Side-chain swaps in a nanobody against a DUF5615 protein from Thermus

The target, from a DUF5615 domain-containing protein of Thermus: MKILVDMNLSPRWPKVLREAGHEAIWWKEVGAINAPDQALFAWAKEHGYIVLTADLDFPHLLALTGENGPSVLLLRLAYPEPPEATPWVLAALTTHKETLEKGAIAVIGPEKTRLRLLPLR

The starting binder, a nanobody (VHH): QVQLVESGGGLVQPGGSLRLSCVASGFSELGLKPQAMGWFRQAPGKEREGLSLILMDKRGATSYSDSVKGRFTISRDNAKNTVYLQMNSLKPEDTAVYYCVAIATRGLESYNYWGQGTQVTVSS

This is the structural model for those sequences.
């Protein structure tokens, strides 16, 4: 799958995801470091990327706009970094591949992952 | 009820090997489809660390944390709903409680299930 990693997460994420067979990029590689969240979001939707983040602003944008993408993997973990979070992220990408390709928010918690289909409105 | 039962822990000298097993049951009774199984560990005073995951699909893709890559090997027997962790070249810093984890799905939710843990102690 194609993953756009939010700059607020560990820079190790793109490497970990690429080693698992995904196309993963760091936002810094394609956009301005200080770009607003809306620009990251629009870029991800245009290019068919899933956004990996721990920032609630991205689910909030989807709720406000009522858009059907991009899909978001939202980390709700005490330690949202490799190696602790790696198994949960990889399992979610495989387990929910088709739903994420169609448009969803996957909320990855310590006890479960829950998907909410897009659009939220 | 879902159960994960670990076995194979114990005391081993540095440089030694252990093989952990985890048998899972109870998924079909709850309408759950197992998607992945794996191993975490927690050393005293440290955070729980993800070690390895194996997918239960046709490909059986695996992943490893950097701390164990090359020393530990995860494998599975899907017919028995069992995963194994072969641990080689053990070091004192591998001393921890090792937990089996399973991820299973029903609809748009996936659930994490944990075993009770098995103690591994690496000491001379």
């Amino acid at each position: 799958m194609k993953i756009l990693v939010d700059m607020n997460l560990s820079p190790r994420w793109p490497k970990v995801l690429r080693e698992a067979g995904h196309e993963a990029i760091w936002w810094k590689e394609v956009g301005a470091i200080n770009a607003p969240d809306q620009a990251l979001f629009a870029w991800a939707k245009e290019h068919g990327y899933i956004v990996l983040t721990a920032d609630l602003d991205f689910p909030h944008l989807l709720a406000l706009t009522g858009e059907n993408g991009p899909s978001v993997l939202l980390l709700r973990l005490a330690y949202p970094e490799p190696p602790e979070a790696t198994p949960w992220v990889l399992a979610a990408l495989t387990t929910h591949k088709e739903t994420l390709e169609k448009g969803a928010i996957a909320v990855i918690g310590p006890e479960k992952t829950r998907l909410r289909l897009l659009p939220l409105r | 009820q879902v159960q994960l039962v670990e076995s194979g822990g114990g005391l081993v000298q540095p440089g030694g090997s252990l093989r952990l097993s985890c048998v899972a049951s109870g998924f079909s009774e709850l309408g759950l489809k197992p998607q992945a199984m794996g191993w975490f560990r927690q050393a005293p005073g440290k955070e729980r660390e993800g070690l390895s995951l194996i997918l239960m699909d046709k490909r059986g893709a695996t992943s490893y944390s950097d701390s164990v890559k090359g020393r530990f090997t995860i494998s599975r027997d899907n017919a028995k709903n069992t995963v194994y962790l072969q641990m080689n070249s053990l070091k004192p810093e591998d001393t921890a409680v090792y937990y089996c984890v399973a991820i299973a799905t029903r609809g748009l939710e996936s659930y994490n299930y944990w075993g009770q843990g098995t103690q591994v102690t690496v000491s001379s």

The site had a helical part, including target Pro87, Trp88, Ala91, Thr94, Thr95 and His96, and a strand running through target Lys112, Thr113, Arg114 and Leu115. The binder's third complementarity-determining region (CDR3) lay along that strand, with binder Leu108, Ser110 and Asn112 making backbone hydrogen bonds to target Leu115, Thr113 and Glu111, respectively. Binder Phe40, Val101, Ile103, Asn112 and Trp114 gathered around target Trp88, while CDR1 and CDR2 met the helical surface nearby.

All structures and binding outcomes here were predicted by computer rather than measured. Residues are numbered sequentially along each chain, not by an antibody scheme. Each trial was made on the baseline, meaning the best design up to that point.

1. Glu109 to Tyr, in the binder's CDR3, weakened predicted binding. The glutamate had rested against target Arg114 and formed a salt bridge with it. With tyrosine, the binder could not be placed reliably on the target, so no new contacts could be read. The loss of a negative charge beside the arginine was a plausible cause, and the starting design remained the baseline.

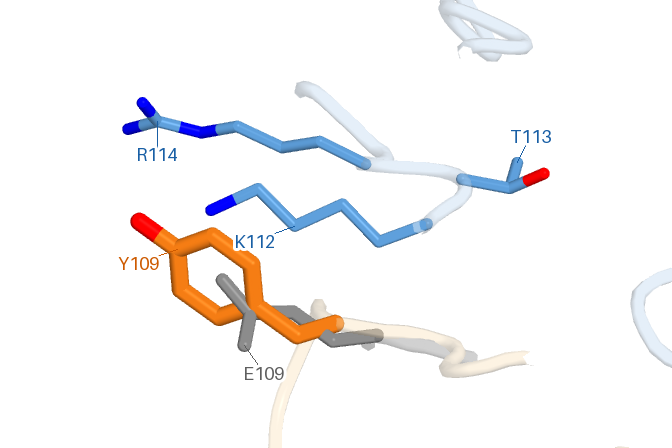
Binder Glu109 to Tyr, with the old side chain in gray, the new one in orange, and target Lys112, Thr113 and Arg114 in blue. The close-ups each come from a single predicted structure, whose polar contacts are dashed; the text goes by what most predictions agree on, which may be fewer bonds.

2. On a quick pass, Asn112 to Gly in CDR3 seemed to hurt modelled binding. Besides its backbone pairing, the asparagine had touched target Trp88 and Glu111 and hydrogen-bonded to the backbone of target Pro110. The variant's position was uncertain, and it was dropped. Glycine has no side chain and makes a backbone more flexible, so it probably loosened a link between the two parts of the site.

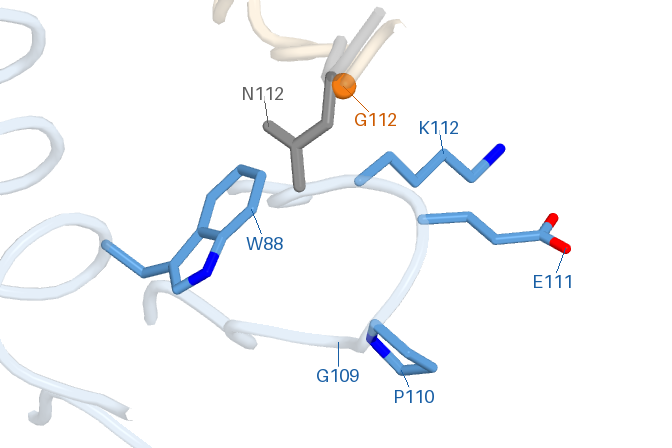
Binder Asn112 to Gly, near target Trp88, Pro110 and Glu111.

3. Given Gln35 to Leu in CDR1 and Asn112 to Glu in CDR3, the variant was expected to fall far short of the baseline in binding the target. Binder Gln35 had lain against target Thr95, and no dependable arrangement emerged after the swaps. Glutamate is longer than asparagine and lacks its amide hydrogen bond donor, so it may have suited the backbone of target Pro110 poorly. The loss could not be divided between the swaps, and neither was kept.

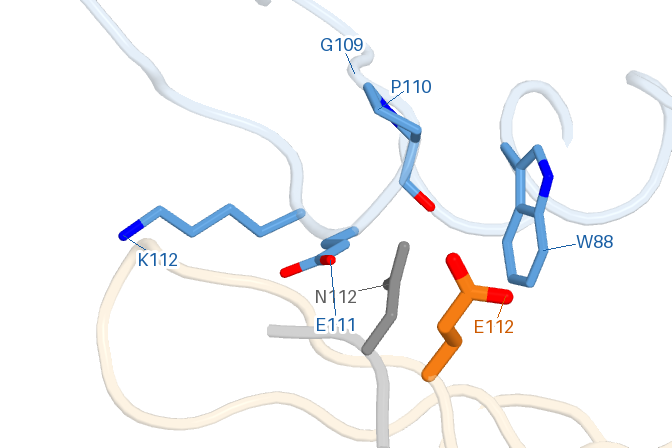
Binder Asn112 to Glu, near target Trp88, Pro110 and Glu111.

4. Leu53 to Met in CDR2, together with Glu109 to Gln in CDR3, weakened computed binding. Binder Leu53 had covered target Pro87 and Ala91, a small nonpolar patch, but the variant's contacts could not be established. Glutamine keeps the shape of glutamate without the charge that attracts target Arg114, although the more flexible methionine could also have been responsible. The baseline stood.

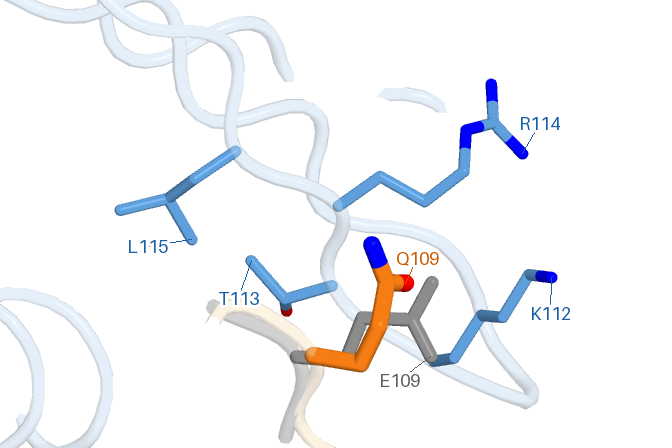
Binder Glu109 to Gln, beside the target strand from Lys112 to Leu115.

5. A first look at Leu108 to Phe in CDR3 suggested that it hurt predicted binding. The leucine had paired its backbone with target Leu115 and leaned on target Leu117. The variant had no trustworthy placement and was set aside. Since both side chains are hydrophobic, the broad, flat ring may simply have fitted less well.

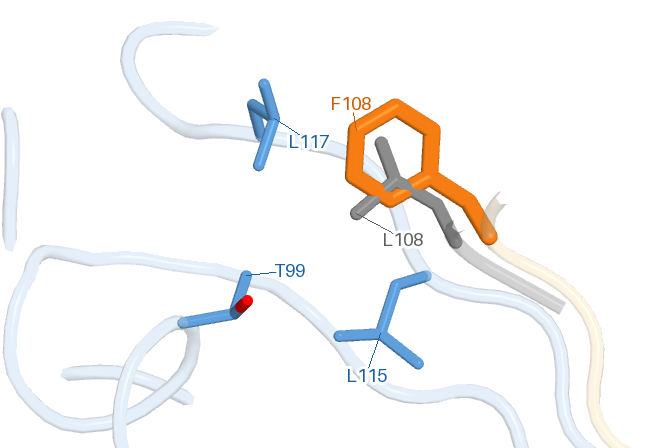
Binder Leu108 to Phe, with target Thr99, Leu115 and Leu117.

6. With Ala36 to Thr in CDR1, the variant was expected to roughly equal the baseline in binding. The alanine had only grazed target Ala91, whereas the threonine hydrogen-bonded to target Thr95, and binder Leu108 gained contact with target Leu115. However, binder Lys69 lost its salt bridge to target Glu19, binder Thr105 left target Thr95, and binder Asn112 lost its bond to target Pro110. Gains and losses apparently cancelled, and the swap was not kept.

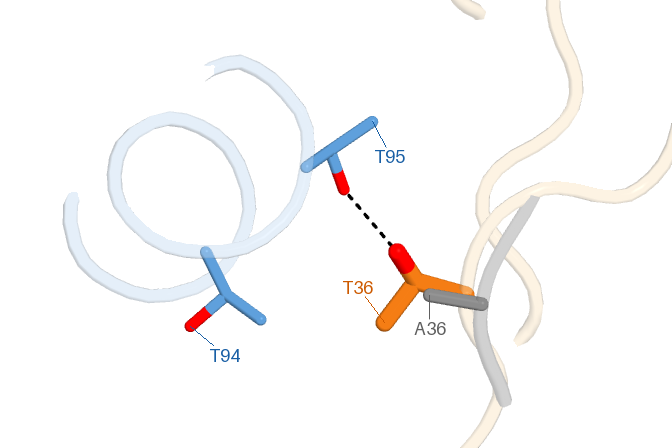
Binder Ala36 to Thr near target Thr94 and Thr95, with the old binder laid onto the new pose.

7. Ile103 to Trp and Asn112 to Val, both in CDR3, weakened predicted binding. Both original residues had bordered target Trp88, and the altered complex was too uncertain to interpret. A bulky tryptophan may have crowded that ring, while valine could offer no side-chain hydrogen bond to target Pro110. Either could explain the result, and both were discarded.

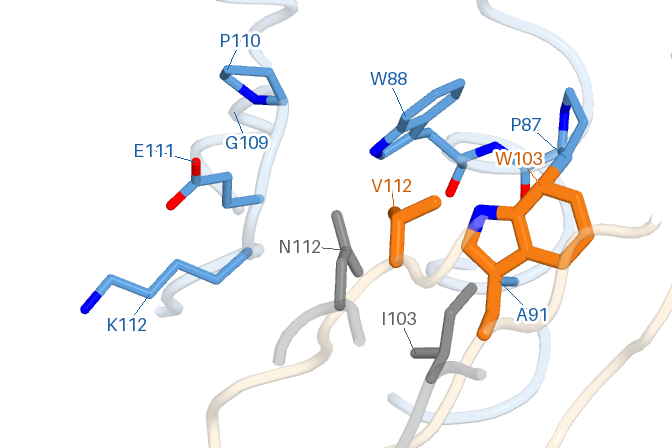
Binder Ile103 to Trp and Asn112 to Val, with target Pro87, Trp88, Ala91, Pro110 and Glu111.

8. On a quick pass, Ala36 to Ile in CDR1 with Ser110 to Arg in CDR3 seemed to hurt modelled binding severely. Binder Ser110 had hydrogen-bonded to target His96 while its backbone paired with target Thr113. No reliable complex was obtained. A long, charged arginine could plausibly have disrupted that close approach, but the larger isoleucine near target Ala91 was not tested separately. Neither swap was retained.

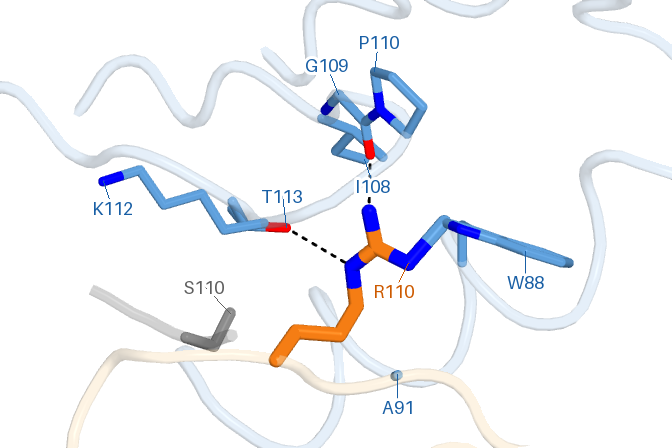
Binder Ser110 to Arg, with target residues including Trp88, Ala91, Lys112 and Thr113.

9. Given Ser28 to Ala in CDR1, the variant was expected to bind about as well as the baseline. Neither residue made lasting contact with the target, so removing the hydroxyl presumably changed little at the interface. The serine stayed.

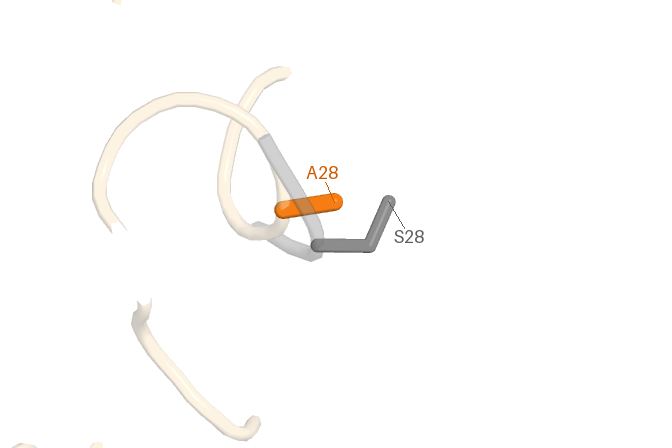
Binder Ser28 to Ala, with no target residue close enough to be drawn.

10. Leu108 to His in CDR3 weakened computed binding. The leucine's contact with target Leu117 had been nonpolar, and the histidine's contacts could not be determined. A polar ring was probably a poor substitute for a branched hydrocarbon on this surface, and the baseline kept its leucine.

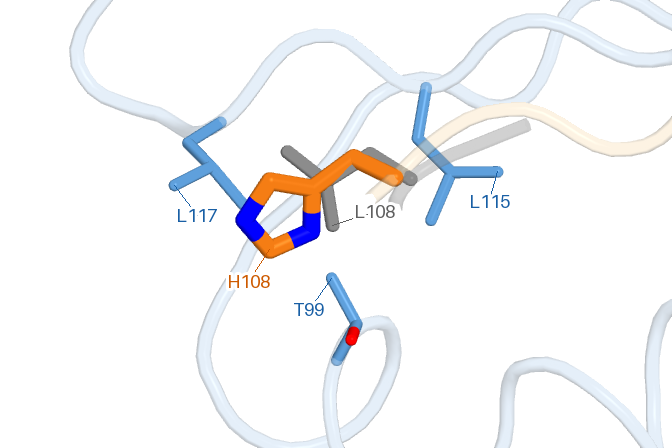
Binder Leu108 to His, with target Thr99, Leu115 and Leu117.

11. At first look, Leu108 to Asp in CDR3 seemed to hurt predicted binding. The binder's placement was again doubtful, and the swap was dropped. Aspartate branches like leucine, but its charge is costly to shield from water beside target Leu115 and Leu117. Together, the phenylalanine, histidine and aspartate results suggested that both shape and nonpolar character mattered here.

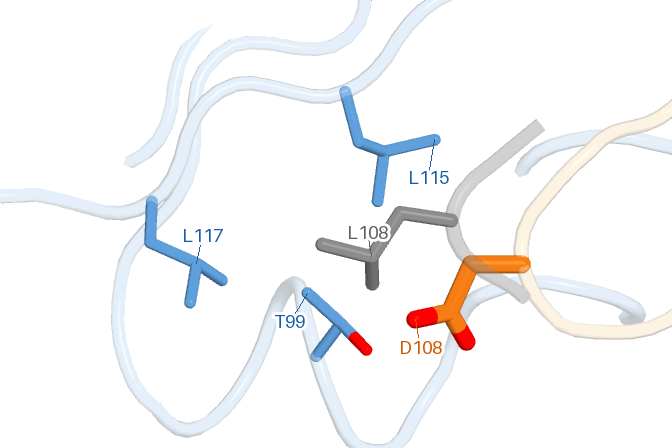
Binder Leu108 to Asp, with target Thr99, Leu115 and Leu117.

12. With Glu109 to Asp and Ser110 to Gly in CDR3, the variant was expected to fall short of the baseline in binding. It settled into no convincing position. Aspartate kept the negative charge but had less reach toward target Arg114, and glycine removed the hydroxyl available to target His96. Either change may have mattered, and the starting design was still the baseline.

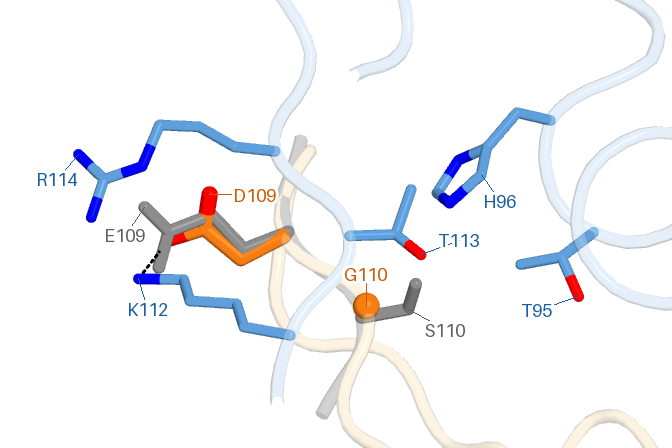
Binder Glu109 to Asp and Ser110 to Gly, with target His96, Thr113 and Arg114.

13. Gln35 to Asp in CDR1 greatly improved predicted binding. The glutamine had lain against target Thr95, whereas the shorter aspartate only brushed it. Elsewhere, binder Leu108 gained close contact with target Leu115. These modest changes did not explain so large a gain. The variant became the baseline, and Asp35 was carried forward.

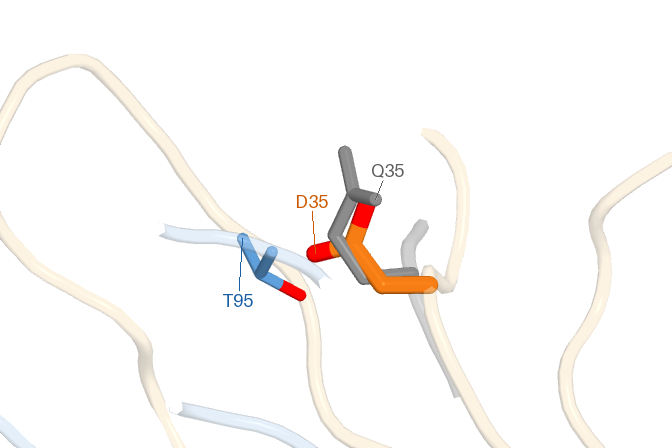
Binder Gln35 to Asp, beside target Thr95.

14. On a quick pass, Leu30 to Ala in CDR1 with Thr105 to Ser in CDR3 seemed to help modelled binding. Binder position 30 had no persistent target contact before or after. At binder position 105, threonine had pressed against target Thr95, while serine scarcely reached it. Binder Asp35 now hydrogen-bonded to that same threonine, and in the binder's framework Glu47 gained a hydrogen bond to target Tyr79 while Phe40 lost contact with target Glu84. Removing a methyl group may have made room for the aspartate's bond, although neither swap was tested alone. Both entered the baseline.

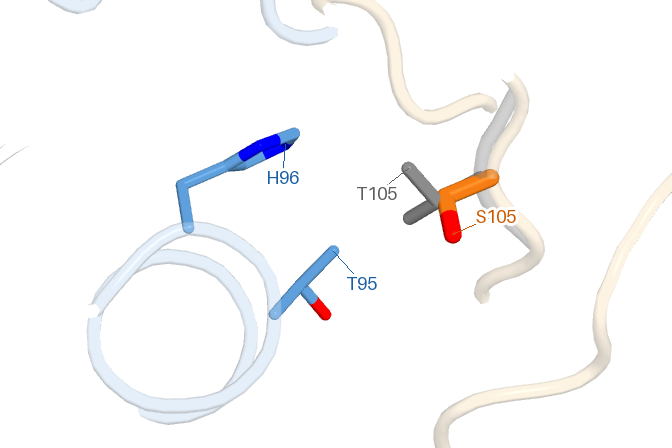
Binder Thr105 to Ser, beside target Thr95 and His96.

15. Given Tyr111 to Gln in CDR3, the variant was expected to fall far short of the new baseline in binding. The tyrosine had lain along target Lys112, and without it the binder could not be positioned with confidence. An aromatic ring can cover the hydrocarbon stem of a lysine and interact favorably with its charge, which glutamine probably could not reproduce. The tyrosine was retained.

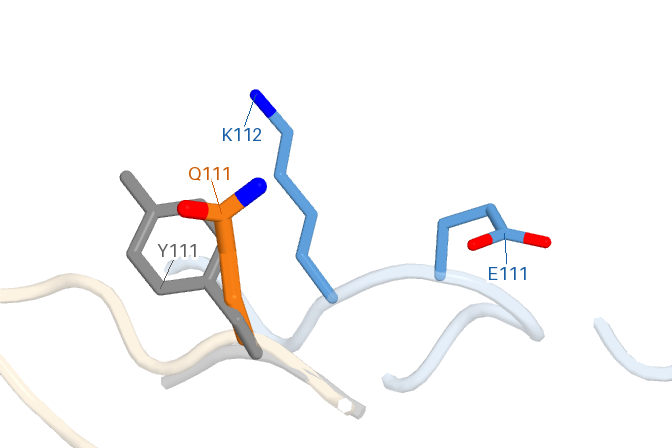
Binder Tyr111 to Gln, beside target Glu111 and Lys112.

16. Leu55 to Ile in CDR2 improved predicted binding. Both residues sat against target Thr94, so the contacts alone did not account for the difference. Isoleucine branches closer to the backbone and may have fitted the helical surface better. The swap joined the baseline.

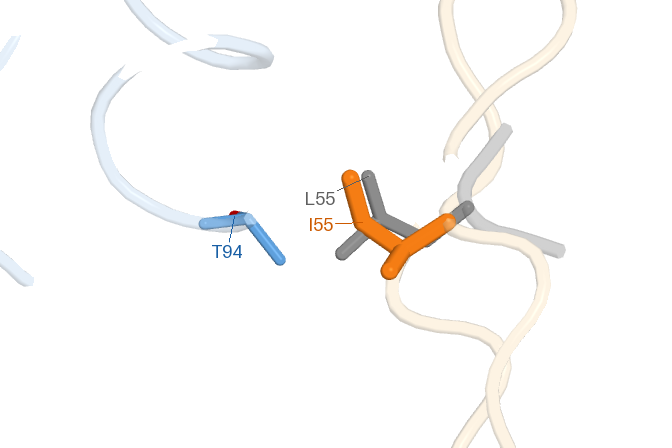
Binder Leu55 to Ile, beside target Thr94.

17. A fresh pass on Ser28 to Ala in CDR1, now in the updated baseline, seemed neutral for computed binding. As in trial 9, neither side chain held a steady contact with the target, and the swap was not carried forward.

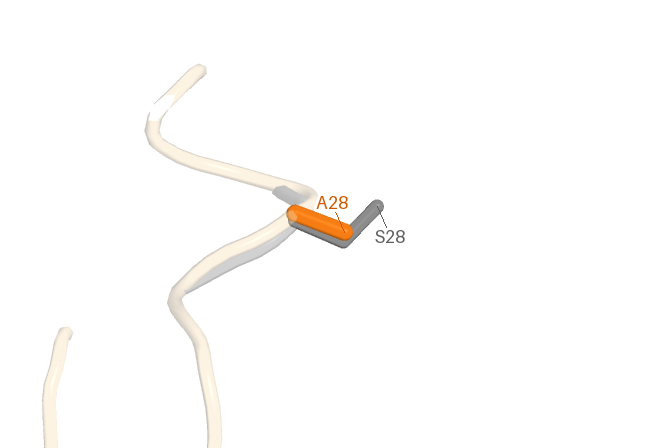
Binder Ser28 to Ala, with no target residue near enough to appear.

18. With Pro34 to Leu in CDR1 and Ile55 to Phe in CDR2, the variant was expected to surpass the baseline in binding the target. Binder position 34 made no sustained target contact in either form. The isoleucine had reached only target Thr94, whereas the phenylalanine spread across target Leu90, Ala91 and Thr94. Wider nonpolar coverage was a plausible contribution, but replacing the proline could also have altered the CDR1 loop, so the gain belonged to the pair. Both swaps were kept.

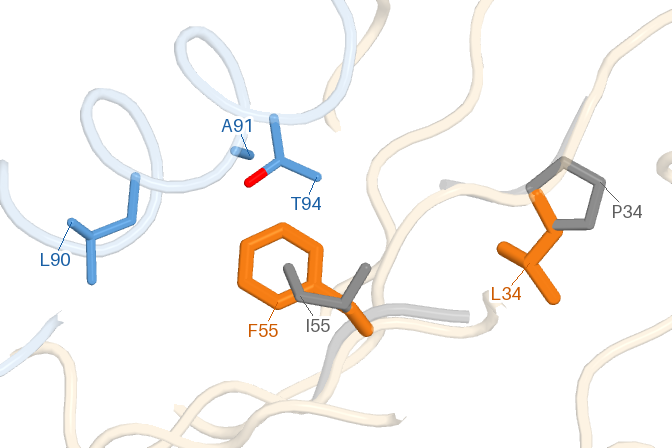
Binder Pro34 to Leu and Ile55 to Phe, with target Leu90, Ala91 and Thr94.

The best design overall came from trial 18: QVQLVESGGGLVQPGGSLRLSCVASGFSEAGLKLDAMGWFRQAPGKEREGLSLIFMDKRGATSYSDSVKGRFTISRDNAKNTVYLQMNSLKPEDTAVYYCVAIASRGLESYNYWGQGTQVTVSS

It differed from the start by Leu30 to Ala, Pro34 to Leu, Gln35 to Asp, Leu55 to Phe and Thr105 to Ser. Its predicted binding was far better than that of the starting design, and its interface was modelled with confidence.

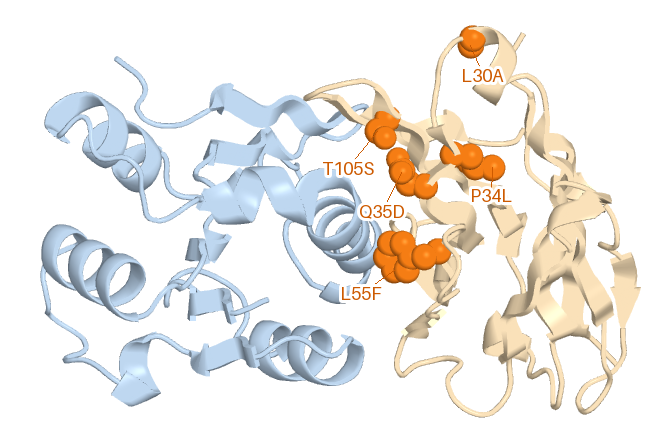
The whole final complex, with the target in pale blue, the binder in pale orange and the side chains that differ from the start as orange spheres.

Along the target strand, the predictions favored leaving binder residues 108 to 112 intact. That meant an aliphatic Leu108 against target Leu115 and Leu117, a small, polar Ser110 at target His96, an aromatic Tyr111 along target Lys112, and the amide of Asn112 by target Pro110. Binder Glu109 was also preferred beside target Arg114, although the final model kept their contact without the salt bridge. Every trial that altered this stretch lowered predicted binding, with the caveat that binder Ser110 was never changed alone. Binder Phe40, Val101, Ile103 and Trp114 supplied a hydrophobic surround for target Trp88 in both the starting and final designs.

The room for improvement lay mainly opposite the helical surface. There the predictions favored a short, acidic aspartate at binder position 35 near target Thr95, and a hydrophobic residue at binder position 55 over target Thr94. Phenylalanine at that position and a small serine at binder position 105 were each favored as part of a pair. The predictions argued against placing a ring or a charge at binder position 108, removing the ring at 111, or giving up the acid at 109 or the amide at 112.